The target was a TonB C-terminal domain-containing protein from Emticicia, and the sequence used may represent one domain of it. Its site posed a problem of mixed chemistry: hydrophobic side chains on strands and a helical stretch lay among lysines, and covering nonpolar surface can deprive nearby charges of water.

Target sequence: MKKLFITLSIVLIGVFSAKAQTNETVYEKVDVMPEYPGGMTEMFNFIGKKLKYPEQAVKANIIGKVIVKIIIEKDGSVNSVSFLKGIGFGCDEEVERIVKIMPKWQAGLKDGKPVRTSFVLPVMFALDNTKKSK

Starting minibinder, 78 residues: SQLMIIPMMILELIQFIKDFPKWLRDARRELEDEDSDLDDEEKEELREEVKKRKRQFPIRVKDMIDDILLVPEVVLNQ

Predicted complex (target, then binder):
Amino acid sequence: MKKLFITLSIVLIGVFSAKAQTNETVYEKVDVMPEYPGGMTEMFNFIGKKLKYPEQAVKANIIGKVIVKIIIEKDGSVNSVSFLKGIGFGCDEEVERIVKIMPKWQAGLKDGKPVRTSFVLPVMFALDNTKKSK
Amino acid sequence: SQLMIIPMMILELIQFIKDFPKWLRDARRELEDEDSDLDDEEKEELREEVKKRKRQFPIRVKDMIDDILLVPEVVLNQ
Repeated sequence: MKKLFITLSIVLIGVFSAKAQTNETVYEKVDVMPEYPGGMTEMFNFIGKKLKYPEQAVKANIIGKVIVKIIIEKDGSVNSVSFLKGIGFGCDEEVERIVKIMPKWQAGLKDGKPVRTSFVLPVMFALDNTKKSK
Repeated sequence: SQLMIIPMMILELIQFIKDFPKWLRDARRELEDEDSDLDDEEKEELREEVKKRKRQFPIRVKDMIDDILLVPEVVLNQ
């Protein structure tokens, strides 16, 4: 029984190691850019529908763009988020959450083959001024 | 393409610059209109909102320009 659990632990460690694999080239320029399902209009609609304005950001009246660089993998999945500009107050974490729940994209193509591609994504945090009364 | 993001951000900036003076004129007209549906408290809230938006307008424009300039460094270095 213990030997079987040790074997399962080794497999689990192997899975973690595979997830840490980041040695393949990430392209900034490709022949065909990666595309969100339905295009940029649907991407921004998805972001707008999923965005939960952090309470601390509402209370502090925080407005602005969080700008991230994401990596679209060969299979279209999106896992890597790096920040070009954060605004804090929970907004940066909210952008990470939204990116991680995105459906698979159509991967970028170089020489007809799927490649890892970077994509710059701005996410706007704006208050609609619904503070009508005190 | 990803290059469409920059024109979209520029159009957003242009729309914001165009919309603010129009909003400001409409708000000032409402405040000066004695037949307005707004009561005195609502008019005072509108005065405070005008003051706030006038202060914030140049700050937001600068922030939007800075965002536009940040994105090309990643996109245009291809």

All structures and binding effects described here were computational estimates, and experiments would be needed to confirm them. Edited positions refer to the binder. Each candidate was compared with the parent sequence, the best design up to that point.

## Candidate 1

The edits were Q to L at position 2, in the N-terminal loop, and V to T at position 71, in helix 2. The starting design had no reliable placement on the target, so neither residue had assignable contacts. The pair was computed to be unfavorable. Placement remained uncertain, leaving no structural explanation.

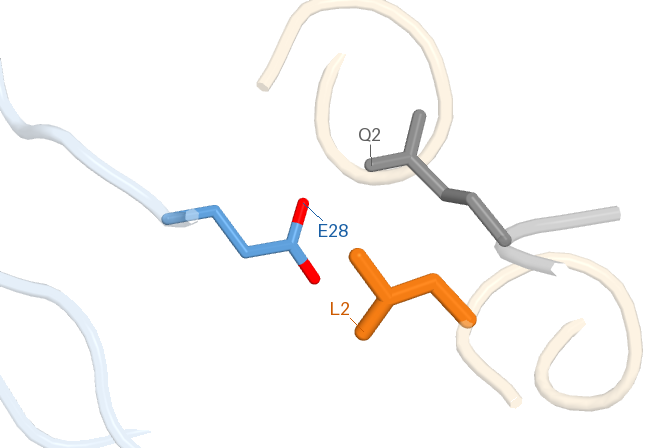
Q to L at position 2 near target E28, overlaid on the candidate's pose, with the old side chain gray, the new one orange and target residues blue. Each close-up shows one of several predicted models, with close polar atoms joined by dashes; the discussion ignores those that don't recur across predictions.

## Candidate 2

The edit was Q to F at position 2, again without known contacts for the glutamine. This candidate was predicted to bind worse. It too lacked a dependable binding mode, so the cost of replacing a polar amide with an aromatic ring could not be traced.

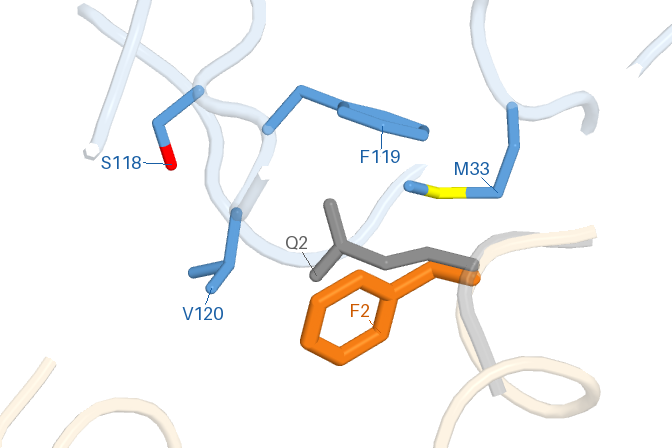
Q to F at position 2, with target M33, S118, F119 and V120.

## Candidate 3

In helix 1, where contacts were likewise undefined, the edit was P to I at position 7. It was predicted to boost binding and became part of the parent sequence. The complex now had a defined arrangement, although I7 made no consistent target contact. Proline cannot donate a backbone hydrogen bond, so its removal plausibly steadied the helix.

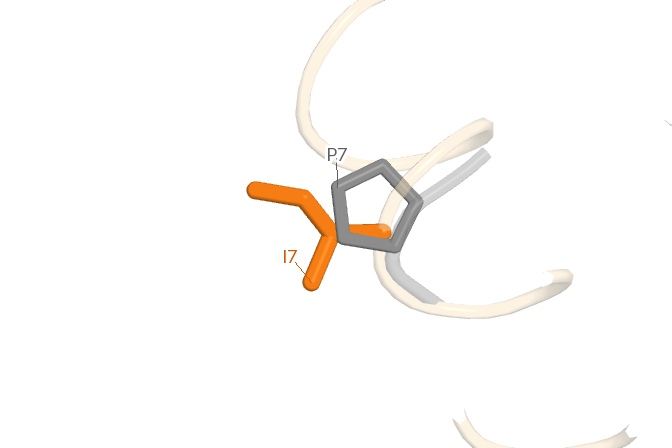
P to I at position 7, with no target residue close enough to draw.

## Candidate 4

The edit was S to K at position 1, where the serine grazed target M33 and M40. The candidate was expected to be a weaker binder, and its placement became uncertain. A long, charged side chain may have been a poor neighbor for these methionines.

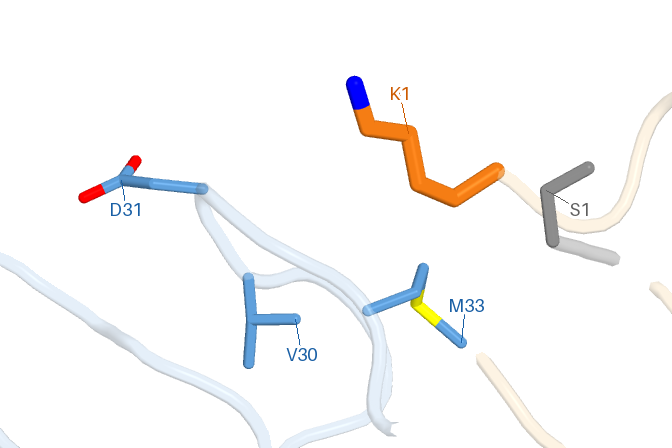
S to K at position 1, overlaid on the parent's pose, with target V30, D31 and M33.

## Candidate 5

The edit was D to Q at position 67, in helix 2. The aspartate had rested against target I67 and K85, forming a salt bridge with the lysine. The edit was predicted to destabilize the complex severely. No reliable binding mode remained, probably because a neutral amide could not replace the charge pairing.

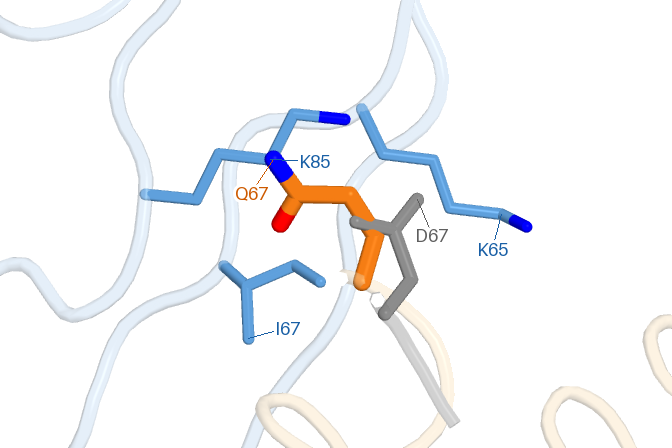
D to Q at position 67, overlaid on the parent's pose, with target K65, I67 and K85.

## Candidate 6

Two edits were combined: S to F at position 1 and E to Q at position 12. S1 had brushed target M33 and M40, while E12, in helix 1, formed a salt bridge with target K65. Together they were predicted to diminish binding, and the arrangement became doubtful. Loss of the charge pair was a plausible cause, but it could not be separated from the added bulk at the terminus.

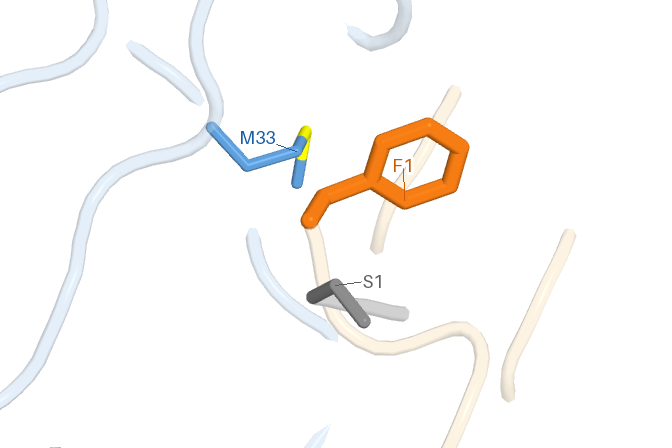
S to F at position 1, overlaid on the parent's pose, with target M33.

## Candidate 7

The edit was L to G at position 70, where the helix 2 leucine lay against target I67 and L84. It was computed to be strongly unfavorable. The binder lost its defined placement, likely because glycine both removed hydrophobic contact and loosened the helix.

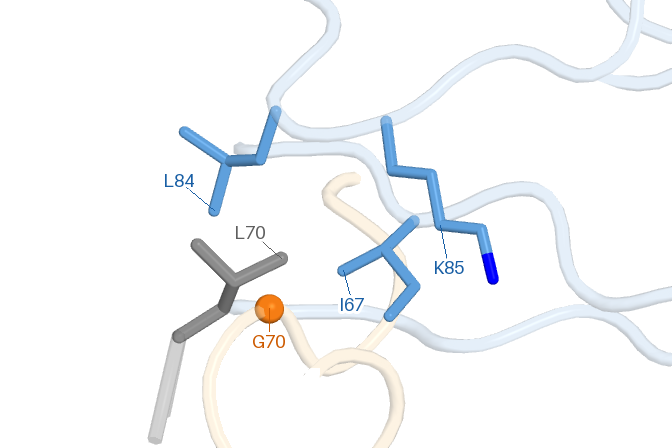
L to G at position 70, overlaid on the parent's pose, with target I67, L84 and K85.

## Candidate 8

The same leucine, adjoining target I67 and L84, underwent the edit L to Y at position 70. Binding was predicted to be worse, and no contacts could be assigned with confidence. A rigid ring bearing a hydroxyl may have fitted this aliphatic patch poorly.

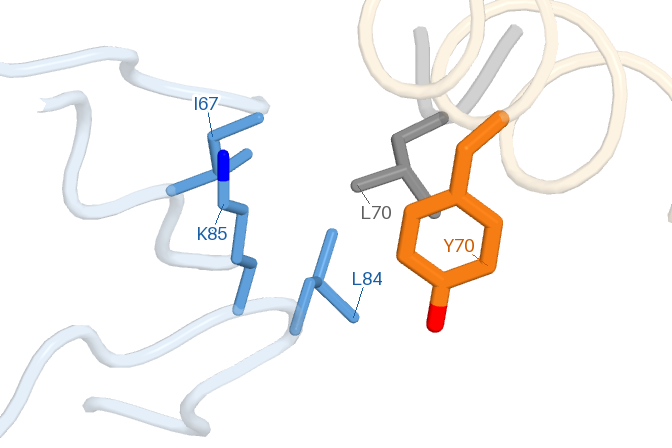
L to Y at position 70, with target I67, L84 and K85.

## Candidate 9

The edits were S to N at position 1 and V to I at position 71. S1 had lightly touched target M33 and M40, and V71 had skimmed target V120. Predicted binding was essentially unchanged, and the parent sequence was retained. N1 settled against M33 and I71 against V120 as the binder shifted. Binder M9, R60 and V74 gained contact with target K65, I63 and L84, respectively, while binder Q2 left M33 and P72 left V120. Gains and losses apparently balanced.

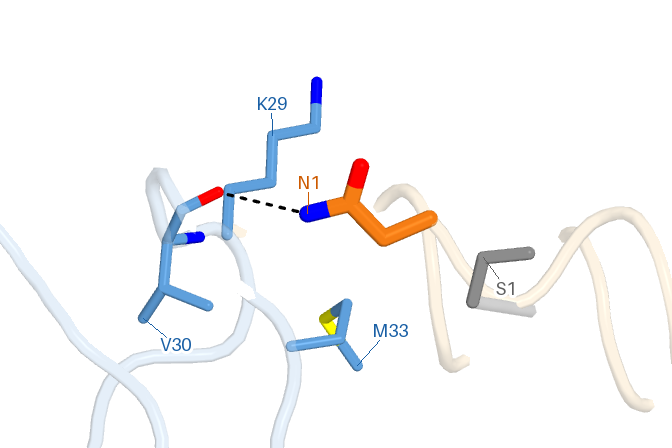
S to N at position 1, overlaid on the candidate's pose, with target K29, V30 and M33.

## Candidate 10

The edit was E to V at position 73, a helix 2 site in marginal contact with target M33. A weaker binder was expected from this edit. V73 had no persistent target contact. So small a contact loss explained little, although β-branched valine may have suited the helix less well.

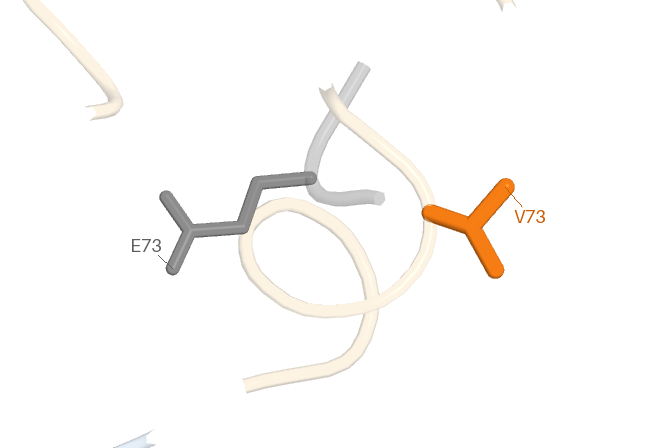
E to V at position 73, overlaid on the candidate's pose, with no target residue close enough to draw.

## Candidate 11

The edit D to N at position 67 replaced the aspartate that touched target I67 and paired with target K85. The candidate was predicted to bind much worse, and it had no trustworthy placement. Because asparagine nearly matches aspartate in size, this pointed to charge as the important property.

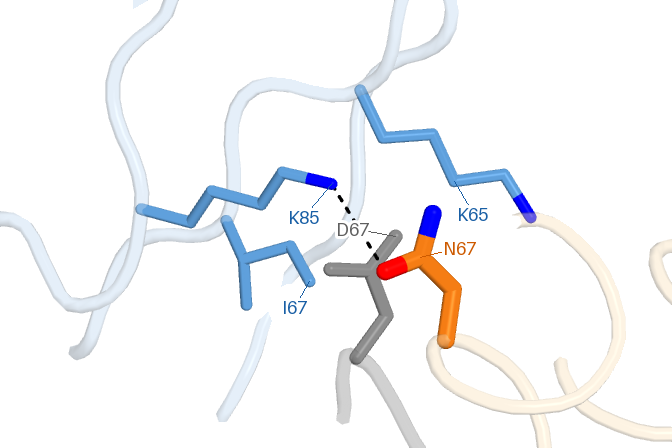
D to N at position 67, with target K65, I67 and K85.

## Candidate 12

The edit was L to F at position 70, on the patch formed by target I67 and L84. It was predicted to destabilize the complex. F70 kept both contacts; binder M9, R60 and V71 gained target K65, I63 and I67, respectively, and binder P72 lost target V120. These contacts did not explain the decline, but the tyrosine result also suggested that rings fitted less well than leucine.

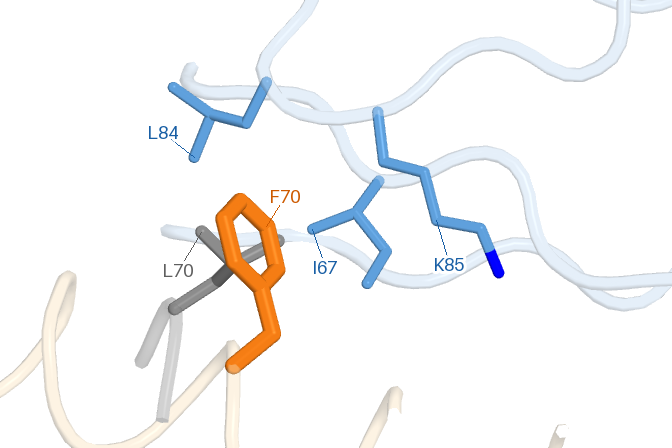
L to F at position 70, with target I67, L84 and K85.

## Candidate 13

The edits were L to K at position 70 and V to E at position 71. L70 had covered target I67 and L84, and V71 had just reached target V120. The combination was predicted to diminish binding sharply, and no dependable arrangement survived. Placing charges against nonpolar surface was the likely cost, though neither edit was tested alone.

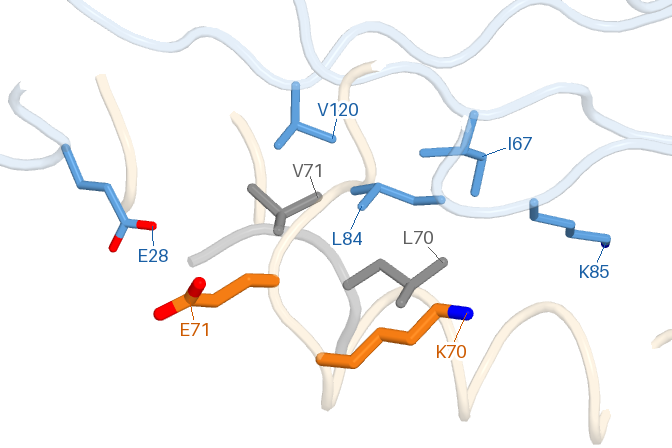
L to K at position 70 and V to E at position 71, overlaid on the parent's pose, with target I67, L84, K85 and V120.

## Candidate 14

The edit D to W at position 67 replaced the residue contacting target I67 and salt-bridged to target K85. This was computed to be highly unfavorable, with placement again unresolved. Like both amides, tryptophan lacked the negative charge, and added hydrophobic bulk evidently offered no compensation.

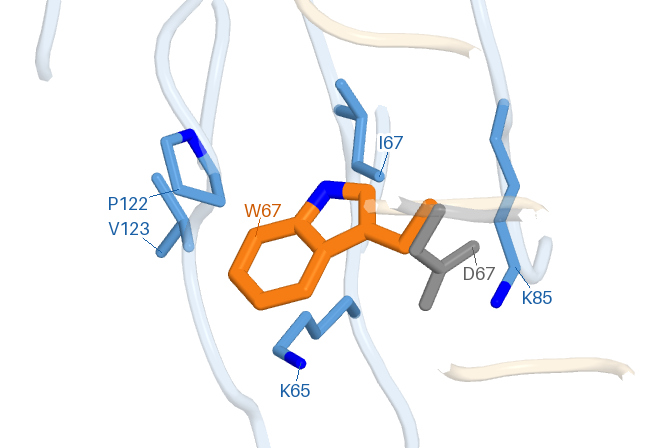
D to W at position 67, overlaid on the parent's pose, with target K65, I67, K85 and P122.

## Candidate 15

The edit was D to E at position 63, where the helix 2 aspartate also formed a salt bridge with target K85. The candidate was predicted to bind about equally well and was not adopted. E63 preserved the bridge, suggesting that the flexible lysine accommodated either acid.

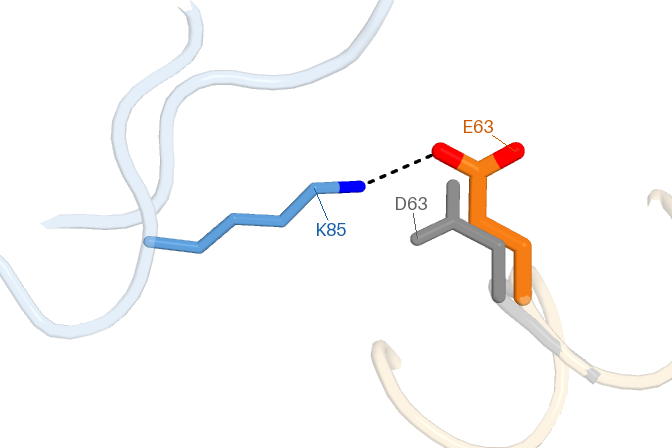
D to E at position 63, with target K85.

## Candidate 16

The edits, both in helix 2, were K to R at position 52 and V to L at position 61. Neither original residue consistently touched the target. The pair was predicted to stabilize the complex, and both entered the parent sequence. R52 grazed target N61, while L61 made no lasting contact. Binder M9, R60 and V71 gained target K65, I63 and I67, respectively; binder L70 lost I67 and P72 lost V120. Leucine's greater helix propensity may have helped seat the binder, but neither edit could be credited individually.

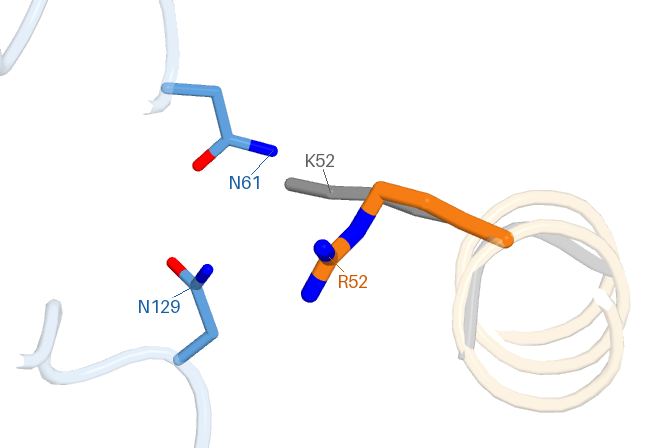
K to R at position 52, overlaid on the candidate's pose, with target N61 and N129.

## Candidate 17

The edits were Q to L at position 2 and M to D at position 9. Q2 had lain against target M33, F119 and V120, hydrogen-bonding to the V120 backbone, and M9 had rested on target K65 and P122. The result was expected to be a far weaker binder, and its placement was unreliable. Leucine could not supply a side-chain hydrogen bond, and aspartate removed nonpolar contact, so either or both may have been responsible.

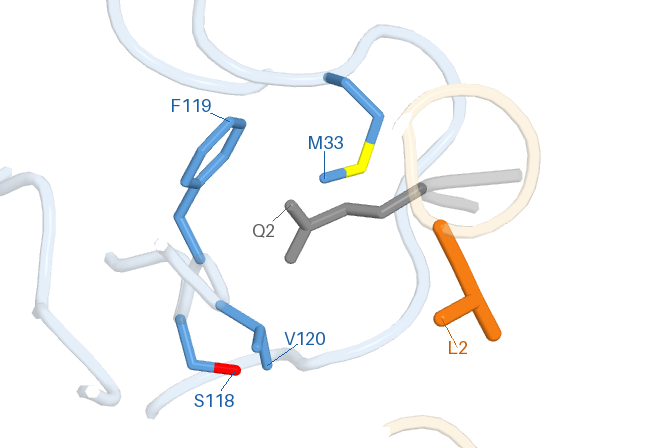
Q to L at position 2, overlaid on the parent's pose, with target M33, S118, F119 and V120.

## Candidate 18

The edit was P to M at position 72, a helix 2 residue that no longer had stable target contact. It was predicted to boost binding greatly and was kept. M72 made no steady contact either. Replacing proline probably regularized the helix around the neighboring interface residues.

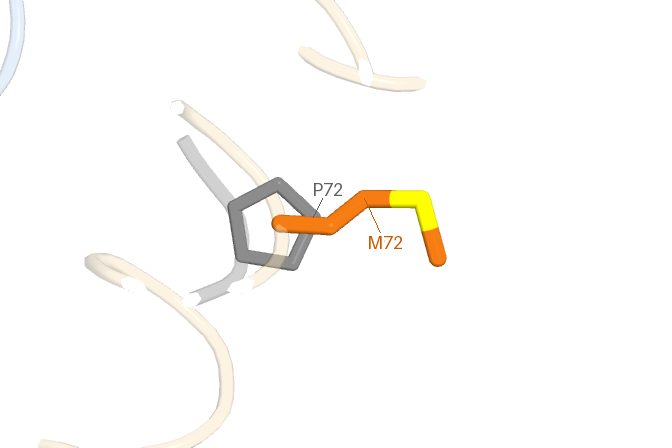
P to M at position 72, with no target residue close enough to draw.

## Final design and site preferences

Candidate 18 was the best overall, with a confidently modelled interface, and was predicted to bind far better than the start. It carried P to I at position 7, K to R at position 52, V to L at position 61 and P to M at position 72.

Final sequence: SQLMIIIMMILELIQFIKDFPKWLRDARRELEDEDSDLDDEEKEELREEVKRRKRQFPIRLKDMIDDILLVMEVVLNQ

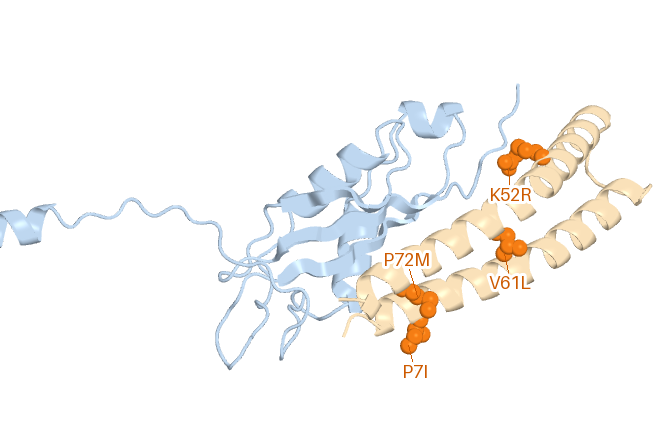
The final complex, with the target pale blue, the binder pale orange and side chains differing from the start as orange spheres.

The predictions favored two helices presenting nonpolar side chains, with acids facing the target's lysines. In helix 1, M4, I5 and M8 covered target M40, F44 and P122, while M9 and E12 met target K65 through packing and a salt bridge. In helix 2, L70, V71, V74 and V75 covered target I67, L84 and V120. At the ends, Q2 hydrogen-bonded to the target V120 backbone and Q78 lay against target E28 and K29. Binder R60 sat near target K65, an untested like-charge pairing.

The clearest predicted preferences were for acids facing target K85 (aspartate at position 67, either acid at 63) and for leucine over glycine or aromatics at 70. Glutamine at 2 and glutamate at 12 appeared worth keeping, on less direct evidence. The predictions argued against lysine at 1, valine at 73, paired charges at 70 and 71, and proline at 7 or 72, where replacements helped without consistently touching the target.